The binder covered a mostly helical surface of a DUF1844 domain-containing protein from an Actinomycetes bacterium, where nonpolar side chains lay among polar and acidic ones. All structures and outcomes described here came from computational prediction, not measurement.

Target sequence: MSLWTPGGERPVRRPTPAPDQLIDELSDDDLAEAEAIAREMAEVRAGVASTPAAVIVANHVMGFYELAAIHLSQTPPNFADAMVGIDAMASVLDKLQGRLGEHEDVLRDARSQLQMAFVELKRQADADADEA

Starting minibinder: MRKKILRQMFKVYYKFYMPLLADNPELAEEMKELYKEFESNKDLSSEEMLDMIRRMRKIASRSDKLIFFRYYNQ

Co-folded model of the target and the binder:
């Protein structure tokens, strides 16, 4: 697949526009595909605008949860990066207490479970290091 | 403990998504069947666990009420 680039991919001996081969490869089918993508993106943006912010923010908090869980699940666990995710999650939950609706309980429980796992894994890692 | 963490993450995502699928019983049923598959297999590897979470997100992303996933989770 070739990309159009201004200035061309080779030295240009004359003052001409950048090579237009990629533009010449745009067919009616390519234009129809671009229009379909644009329409889908407009629908997606409208979907974001019509979704309560609390739902979307709660989804972002799930992302912080996943980030931390993945780092804790490494061999060996990455405690520093896991803590960044846990702290991000906690910061949002603390600031937005009472404002995440039906998601608040599941997120607070998830954070608590993750913090307990962090402590247990850290205890195990310290014990292993002492025995080595 | 690593597998336990990932198994818990799957359950947390399930609890997070199911209320959002209340208006789409077909997708909710697909999600429930995925949960049954997860529960029936206690020996999933870490990569298999992450794949099951990806599959769960893909089901959720087909909901009109979760269309924002395409914007943020691309």
């Amino acid at each position: 697949m070739s990309l159009w680039t201004p200035g061309g991919e080779r030295p240009v001996r004359r003052p001409t526009p950048a090579p237009d081969q990629l533009i010449d490869e745009l067919s009616d089918d390519d234009l129809a595909e671009a229009e379909a993508i644009a329409r889908e993106m407009a629908e997606v943006r409208a979907g974001v605008a019509s979704t309560p912010a609390a739902v979307i923010v709660a989804n972002h908090v799930m992302g912080f949860y996943e980030l931390a869980a993945i780092h804790l699940s490494q061999t060996p666990p990455n405690f520093a990066d896991a803590m960044v995710g846990i702290d991000a999650m906690a910061s949002v939950l603390d600031k937005l207490q009472g404002r995440l609706g039906e998601h608040e309980d599941v997120l607070r429980d998830a954070r608590s479970q993750l913090q307990m796992a962090f402590v247990e894994l850290k205890r195990q890692a310290d014990a292993d290091a002492d025995e080595a | 403990m690593r597998k336990k963490i990932l198994r818990q993450m799957f359950k947390v995502y399930y609890k997070f998504y199911m209320p959002l699928l209340a208006d789409n019983p077909e997708l909710a049923e697909e999600m429930k069947e995925l949960y049954k598959e997860f529960e029936s297999n206690k020996d999933l590897s870490s990569e298999e666990m992450l794949d099951m979470i990806r599959r769960m997100r893909k089901i959720a992303s087909r909901s009109d009420k979760l269309i924002f996933f395409r914007y943020y989770n691309q």

The binder's helix 1 ran from target L121 past Y65 and M62 to H103. Helix 3 reached target E66, and helix 4 lay over target V44, V48 and I56. Each variant was made from, and compared with, the best design so far, initially the starting one. All mutations were in the binder.

## Variant 1: R2K, L20F

R2K with L20F left predicted binding about the same. K2 still touched target S73 but lacked arginine's hydrogen bonds to that residue's backbone and to target T75. F20 kept target H103 and added V55. The changes may have been minor or offset each other, and neither was kept.

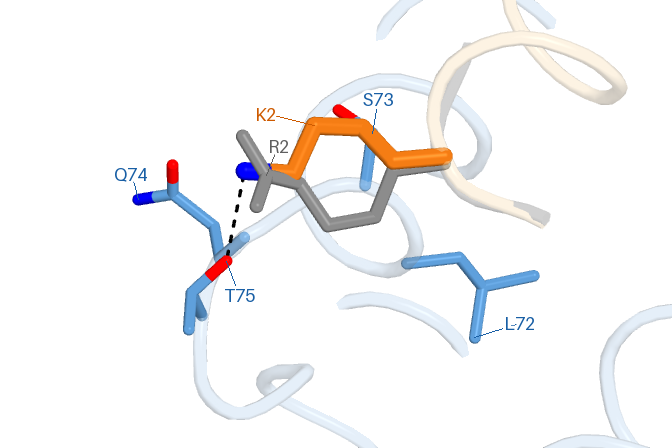
R2K near target S73 and T75, with the old side chain gray, the new one orange and target residues blue. The close-ups each come from a single predicted structure, whose polar contacts are dashed; some don't hold up in repeat predictions, and the text doesn't count them.

## Variant 2: I67T, F68M

I67T and F68M ranked lower. In helix 4, I67 had covered target E43, V44 and G47, while F68 spread over target V48, T51, V55, I56 and N59. Threonine held no stable contact and methionine reached only G47, suggesting that this largely nonpolar patch needed broader cover.

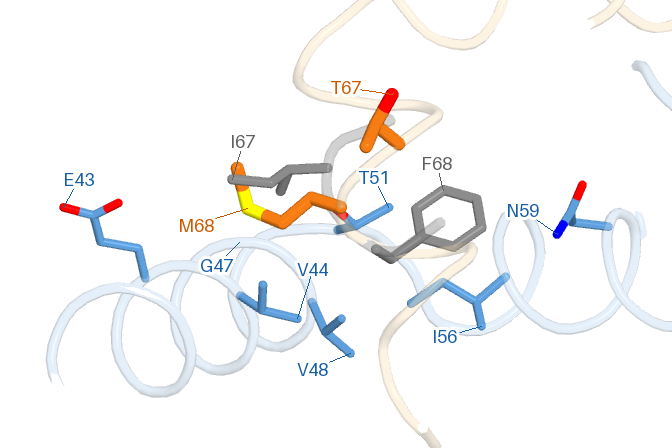
F68M and I67T near target V44, G47, V48 and I56.

## Variant 3: I5W, F16T

Combining I5W and F16T was predicted to impair binding severely. I5 had sat against target A69, L72 and A117, and F16 against target A58, N59, M62 and H103. The variant could not be placed reliably, so crowding by tryptophan and a gap left by threonine remained conjectures.

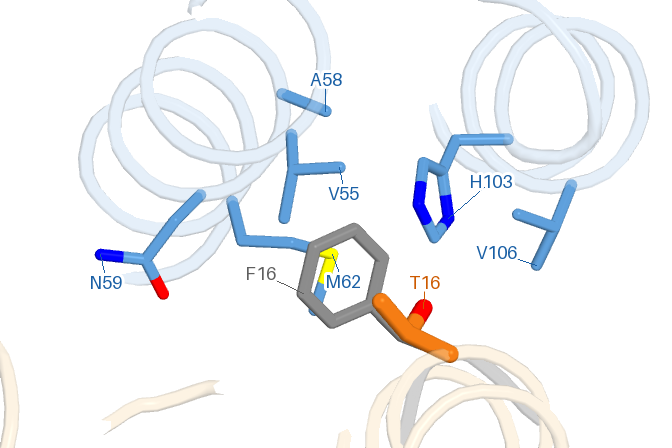
F16T, with the variant laid onto the earlier pose, near target A58, N59, M62 and H103.

## Variant 4: Q8H, L20T, R70V

Q8H, L20T and R70V made a much poorer predicted binder. H8 traded a hydrogen bond with target Q113 for one with Y65, T20 only grazed target H103, and V70 gave up a salt bridge to target E40. The binder also shifted, pulling its F68 off target T51, V55 and I56.

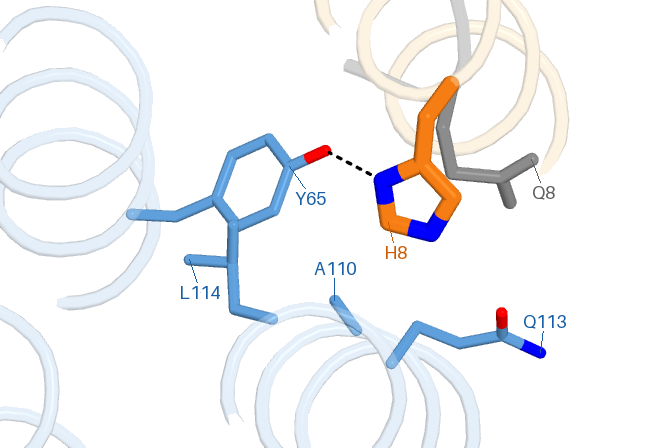
Q8H near target Y65 and Q113.

## Variant 5: F16Y, I67R

The pair F16Y and I67R was computed to be unfavorable. Y16 kept most of phenylalanine's contacts but lost target N59. R67 found no lasting partner, perhaps because a long, charged side chain was ill suited to lying against target V44 and G47.

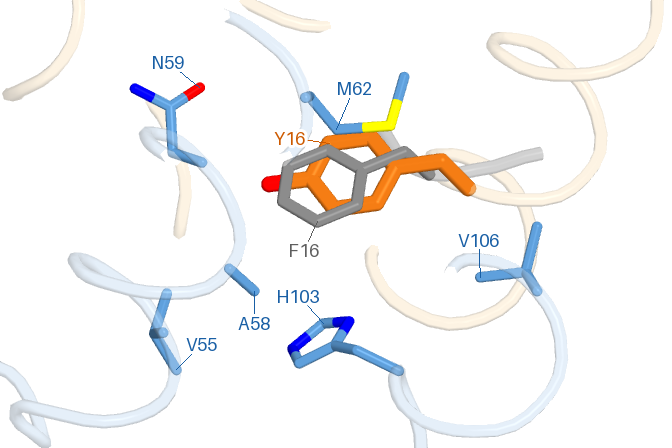
F16Y near target A58, N59, M62 and H103.

## Variant 6: R57Q, F68M

With R57Q and F68M, the design ranked lower. Neutral glutamine could not replace the salt bridge from binder R57 to target E66. M68 touched target V44 and G47 instead of the ring's wider patch. Binder F69 picked up target V55 and I56, evidently without making up the loss.

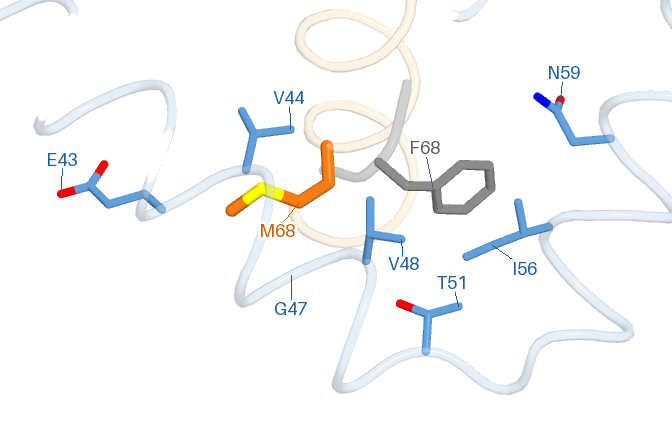
F68M near target V44, G47, V48 and I56.

## Variant 7: I67P, R70F

I67P plus R70F was predicted to impair binding. P67 retained only target G47, and F70 lost both the salt bridge to target E40 and the contact with V44. Proline, lacking a backbone NH, may also have disturbed helix 4.

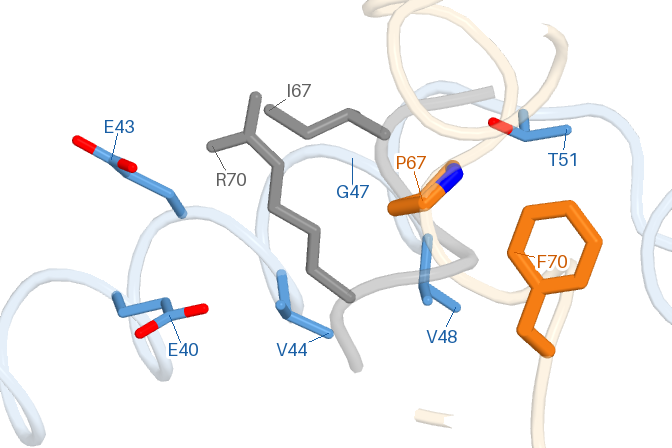
I67P and R70F near target E40, V44 and G47.

## Variant 8: I5Y, N73D

I5Y and N73D ranked far lower. Y5 left target A69 and L72 for L121 while keeping A117, and binder Q8 lost target Q113. Binder N73 had only brushed target N59, and aspartate made no stable contact. An oversized ring at position 5 was the likelier problem.

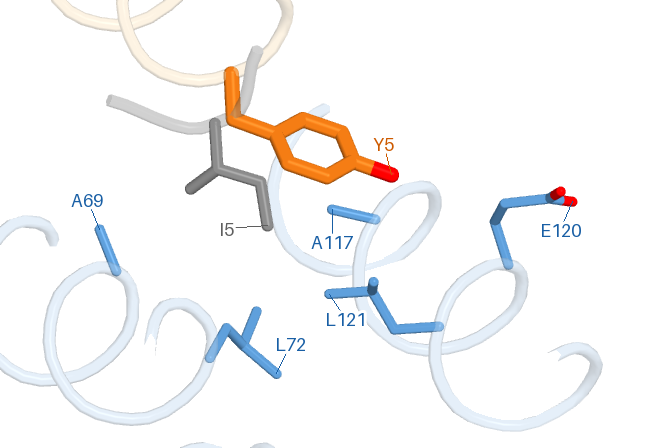
I5Y near target A69, L72, A117 and L121.

## Variant 9: R2K, I5L

R2K together with I5L gave a poorer predicted binder. K2 again lacked arginine's hydrogen bonds, L5 missed target A117, and binder Q8 lost target Q113. Since R2K had appeared in variant 1 without a net penalty, suspicion fell on leucine, which has isoleucine's size but branches differently.

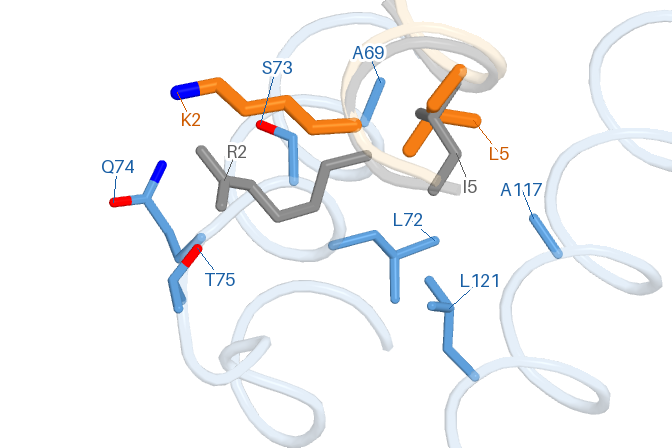
I5L and R2K near target A69, L72, S73 and A117.

## Variant 10: Q8Y, Y13L, L20R

Q8Y, Y13L and L20R were computed to be strongly unfavorable. Y8 lost the hydrogen bond to target Q113, and L13 still touched target M62 and E66 but no longer hydrogen-bonded to E66. R20 formed hydrogen bonds to target H103 and the V55 backbone, so new polar contacts did not guarantee a better prediction.

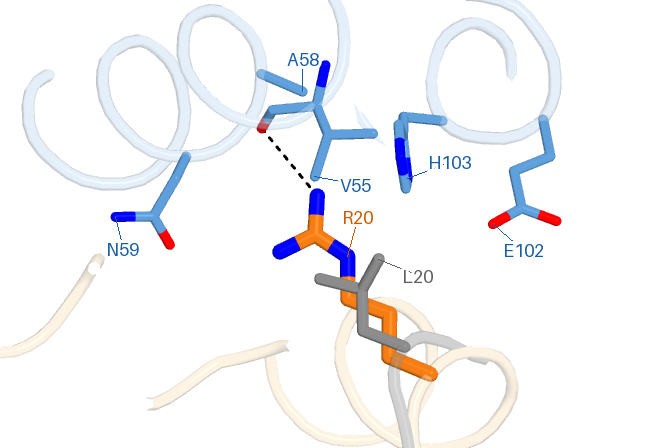
L20R near target V55 and H103.

## Variant 11: R57H, Y72F

Introducing R57H and Y72F lowered the ranking. Histidine, shorter than arginine and usually neutral, scarcely reached target E66. F72 left target V48, I56 and H60 for E66 and I70, a surprisingly large move for the removal of a hydroxyl group.

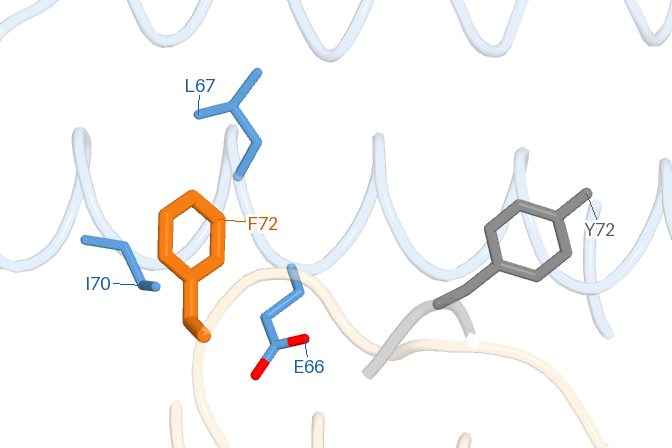
Y72F, with the old binder laid onto the new pose, near target E66, L67 and I70.

## Variant 12: P19E, R57Y, K65Y

P19E, R57Y and K65Y were predicted to impair binding greatly. E19 gained a hydrogen bond to target H103 but brought negative charge near target E102, a possible repulsion. Y57 lost the salt bridge to target E66, and binder Y65, like the lysine, hardly met target T51. Binder Q8 again lost target Q113.

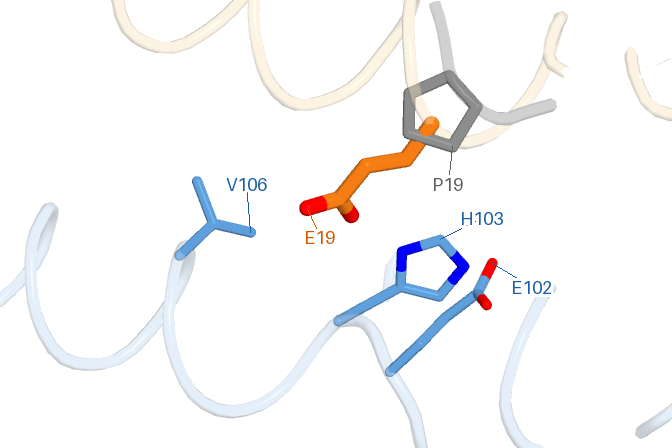
P19E near target E102, H103 and V106.

## Variant 13: I5T, V12I

A much poorer predicted binder resulted from I5T and V12I. I12 kept valine's contacts with target M62, Y65 and A110 and added V106 and D109. However, the smaller, polar T5 lost its nonpolar site, and the binder's first residues rearranged, which may have outweighed any gain.

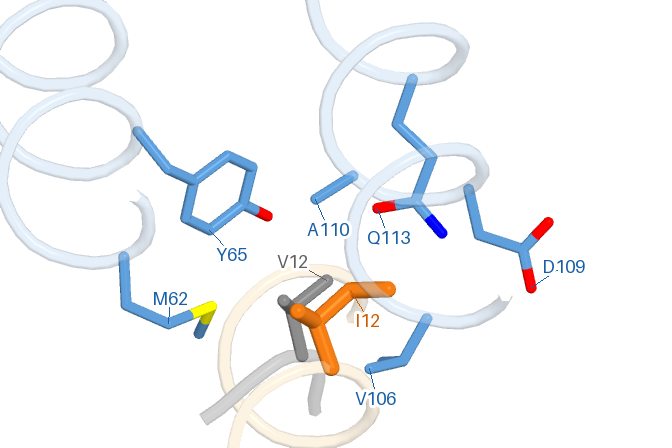
V12I near target M62, Y65, V106, D109 and A110.

## Variant 14: M9F, Y13S, I67A

M9F, Y13S and I67A ranked lower. F9 added target M62 but lost a backbone hydrogen bond to target Y65. S13 gave up target E66 and barely reached M62, while A67 made no lasting contact. Shrinking these two side chains probably left the surface underfilled.

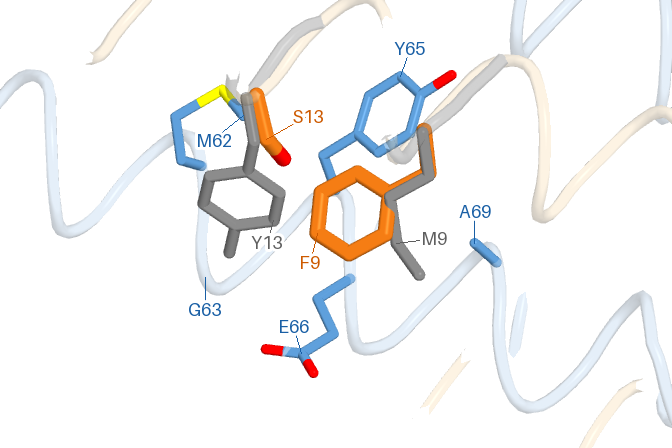
M9F and Y13S near target M62, Y65 and E66.

## Variant 15: Y13F, S45T

Y13F with S45T was predicted to improve binding, and became the best design so far. F13 stayed against target M62 and E66 without tyrosine's hydrogen bond, so that bond appeared dispensable. Binder loop position 45 had no stable target contact before or after. The contacts did not explain the gain, and neither mutation was tested alone.

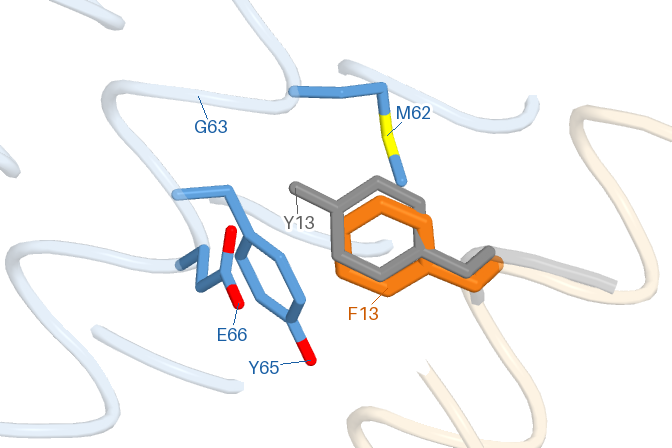
Y13F near target M62, Y65 and E66.

## Variant 16: Y17E, F69W

Added to the design carrying Y13F and S45T, Y17E and F69W ranked far lower. E17 lost tyrosine's faint contact with target N59. W69 extended from N59 to target V55 and I56, but binder F68 lost V55 and binder I67 lost target G47. The larger ring may have displaced its neighbours.

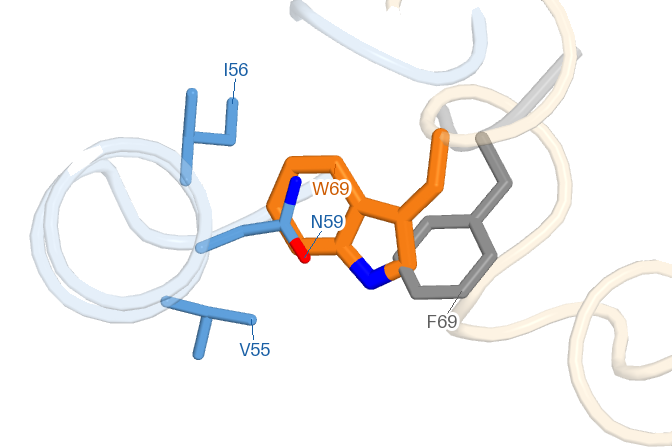
F69W near target V55, I56 and N59.

## Variant 17: F13A, I67V

F13A and I67V were computed to be unfavorable. Alanine only skimmed target M62 and E66, where the ring had rested. V67 kept target G47 and added V44, although binder R70 lost V44. Removing the ring seemed the likelier cost.

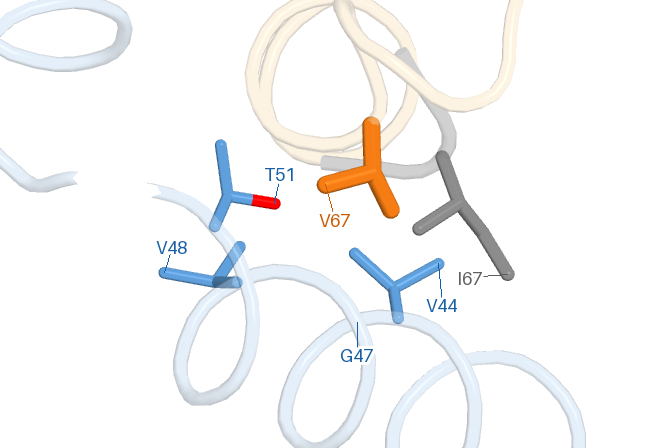
I67V near target V44 and G47.

## Variant 18: M1I, R2F, Y72M

M1I, R2F and Y72M produced a far poorer predicted binder. F2 spread beyond target S73 to Q74, T75, P77 and L121, but I1 lost target E120 and M72 lost target I56. Binder F68 and Y71 also came off target V48, so looser helix 4 packing may have contributed.

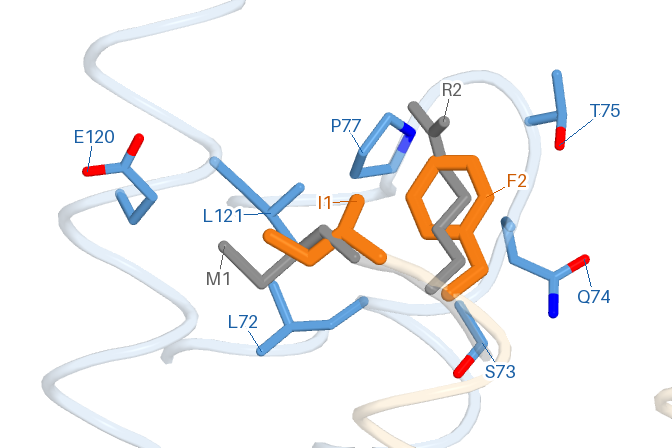
R2F and M1I near target S73, T75, P77, E120 and L121.

## Variant 19: V12N, P19L, L50Y

V12N, P19L and L50Y ranked higher and were kept. N12 gave up valine's contact with target M62, but its amide hydrogen-bonded to target Y65 and Q113. L19 rested on target E102 and H103, where proline had only grazed E102, and leucine generally suits a helix better. Y50 touched target I70 as leucine had. Any of the three could have contributed.

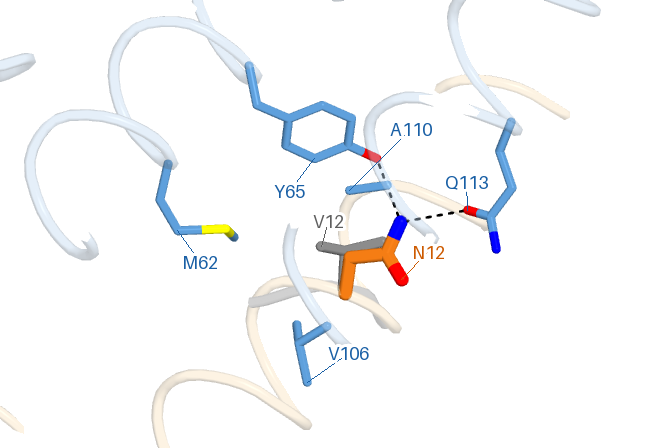
V12N near target M62, Y65, A110 and Q113.

## What the predictions favored

The last variant was the overall best, carrying V12N, Y13F, P19L, S45T and L50Y. It ranked far higher than the start, with a confidently modelled interface.

Final sequence: MRKKILRQMFKNFYKFYMLLLADNPELAEEMKELYKEFESNKDLTSEEMYDMIRRMRKIASRSDKLIFFRYYNQ

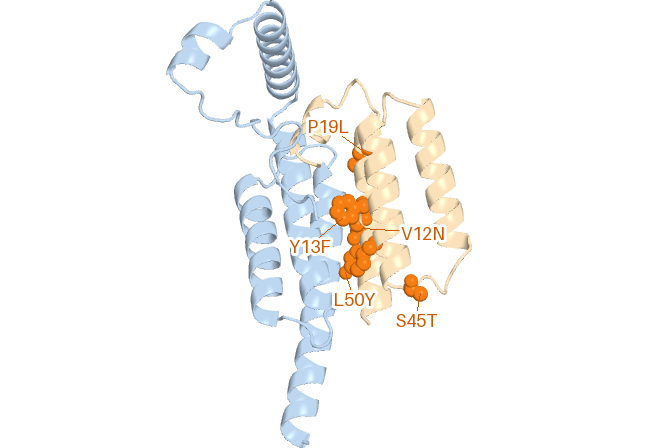
The final complex, with the target pale blue, the binder pale orange and side chains that differ from the start as orange spheres.

Because mutations always came in groups, preferences at single positions remained inferences. In binder helix 1, the predictions favored isoleucine at 5 against target A69, L72 and A117, and phenylalanine at 13 and 16 around target M62. Amides at binder 8 and 12 suited target Q113 and Y65, and leucine at binder 19 covered target E102 and H103.

Elsewhere, they favored binder R57 opposite target E66, I67 over target V44 and G47, and aromatic rings at binder 68 and 72 around target I56.

The changes to avoid, going by the lower-ranked variants, were replacing binder I5 or I67, shrinking the rings at 13, 16, 68 or 72, removing the charge at 57 or 70, and adding new contacts at the expense of established packing.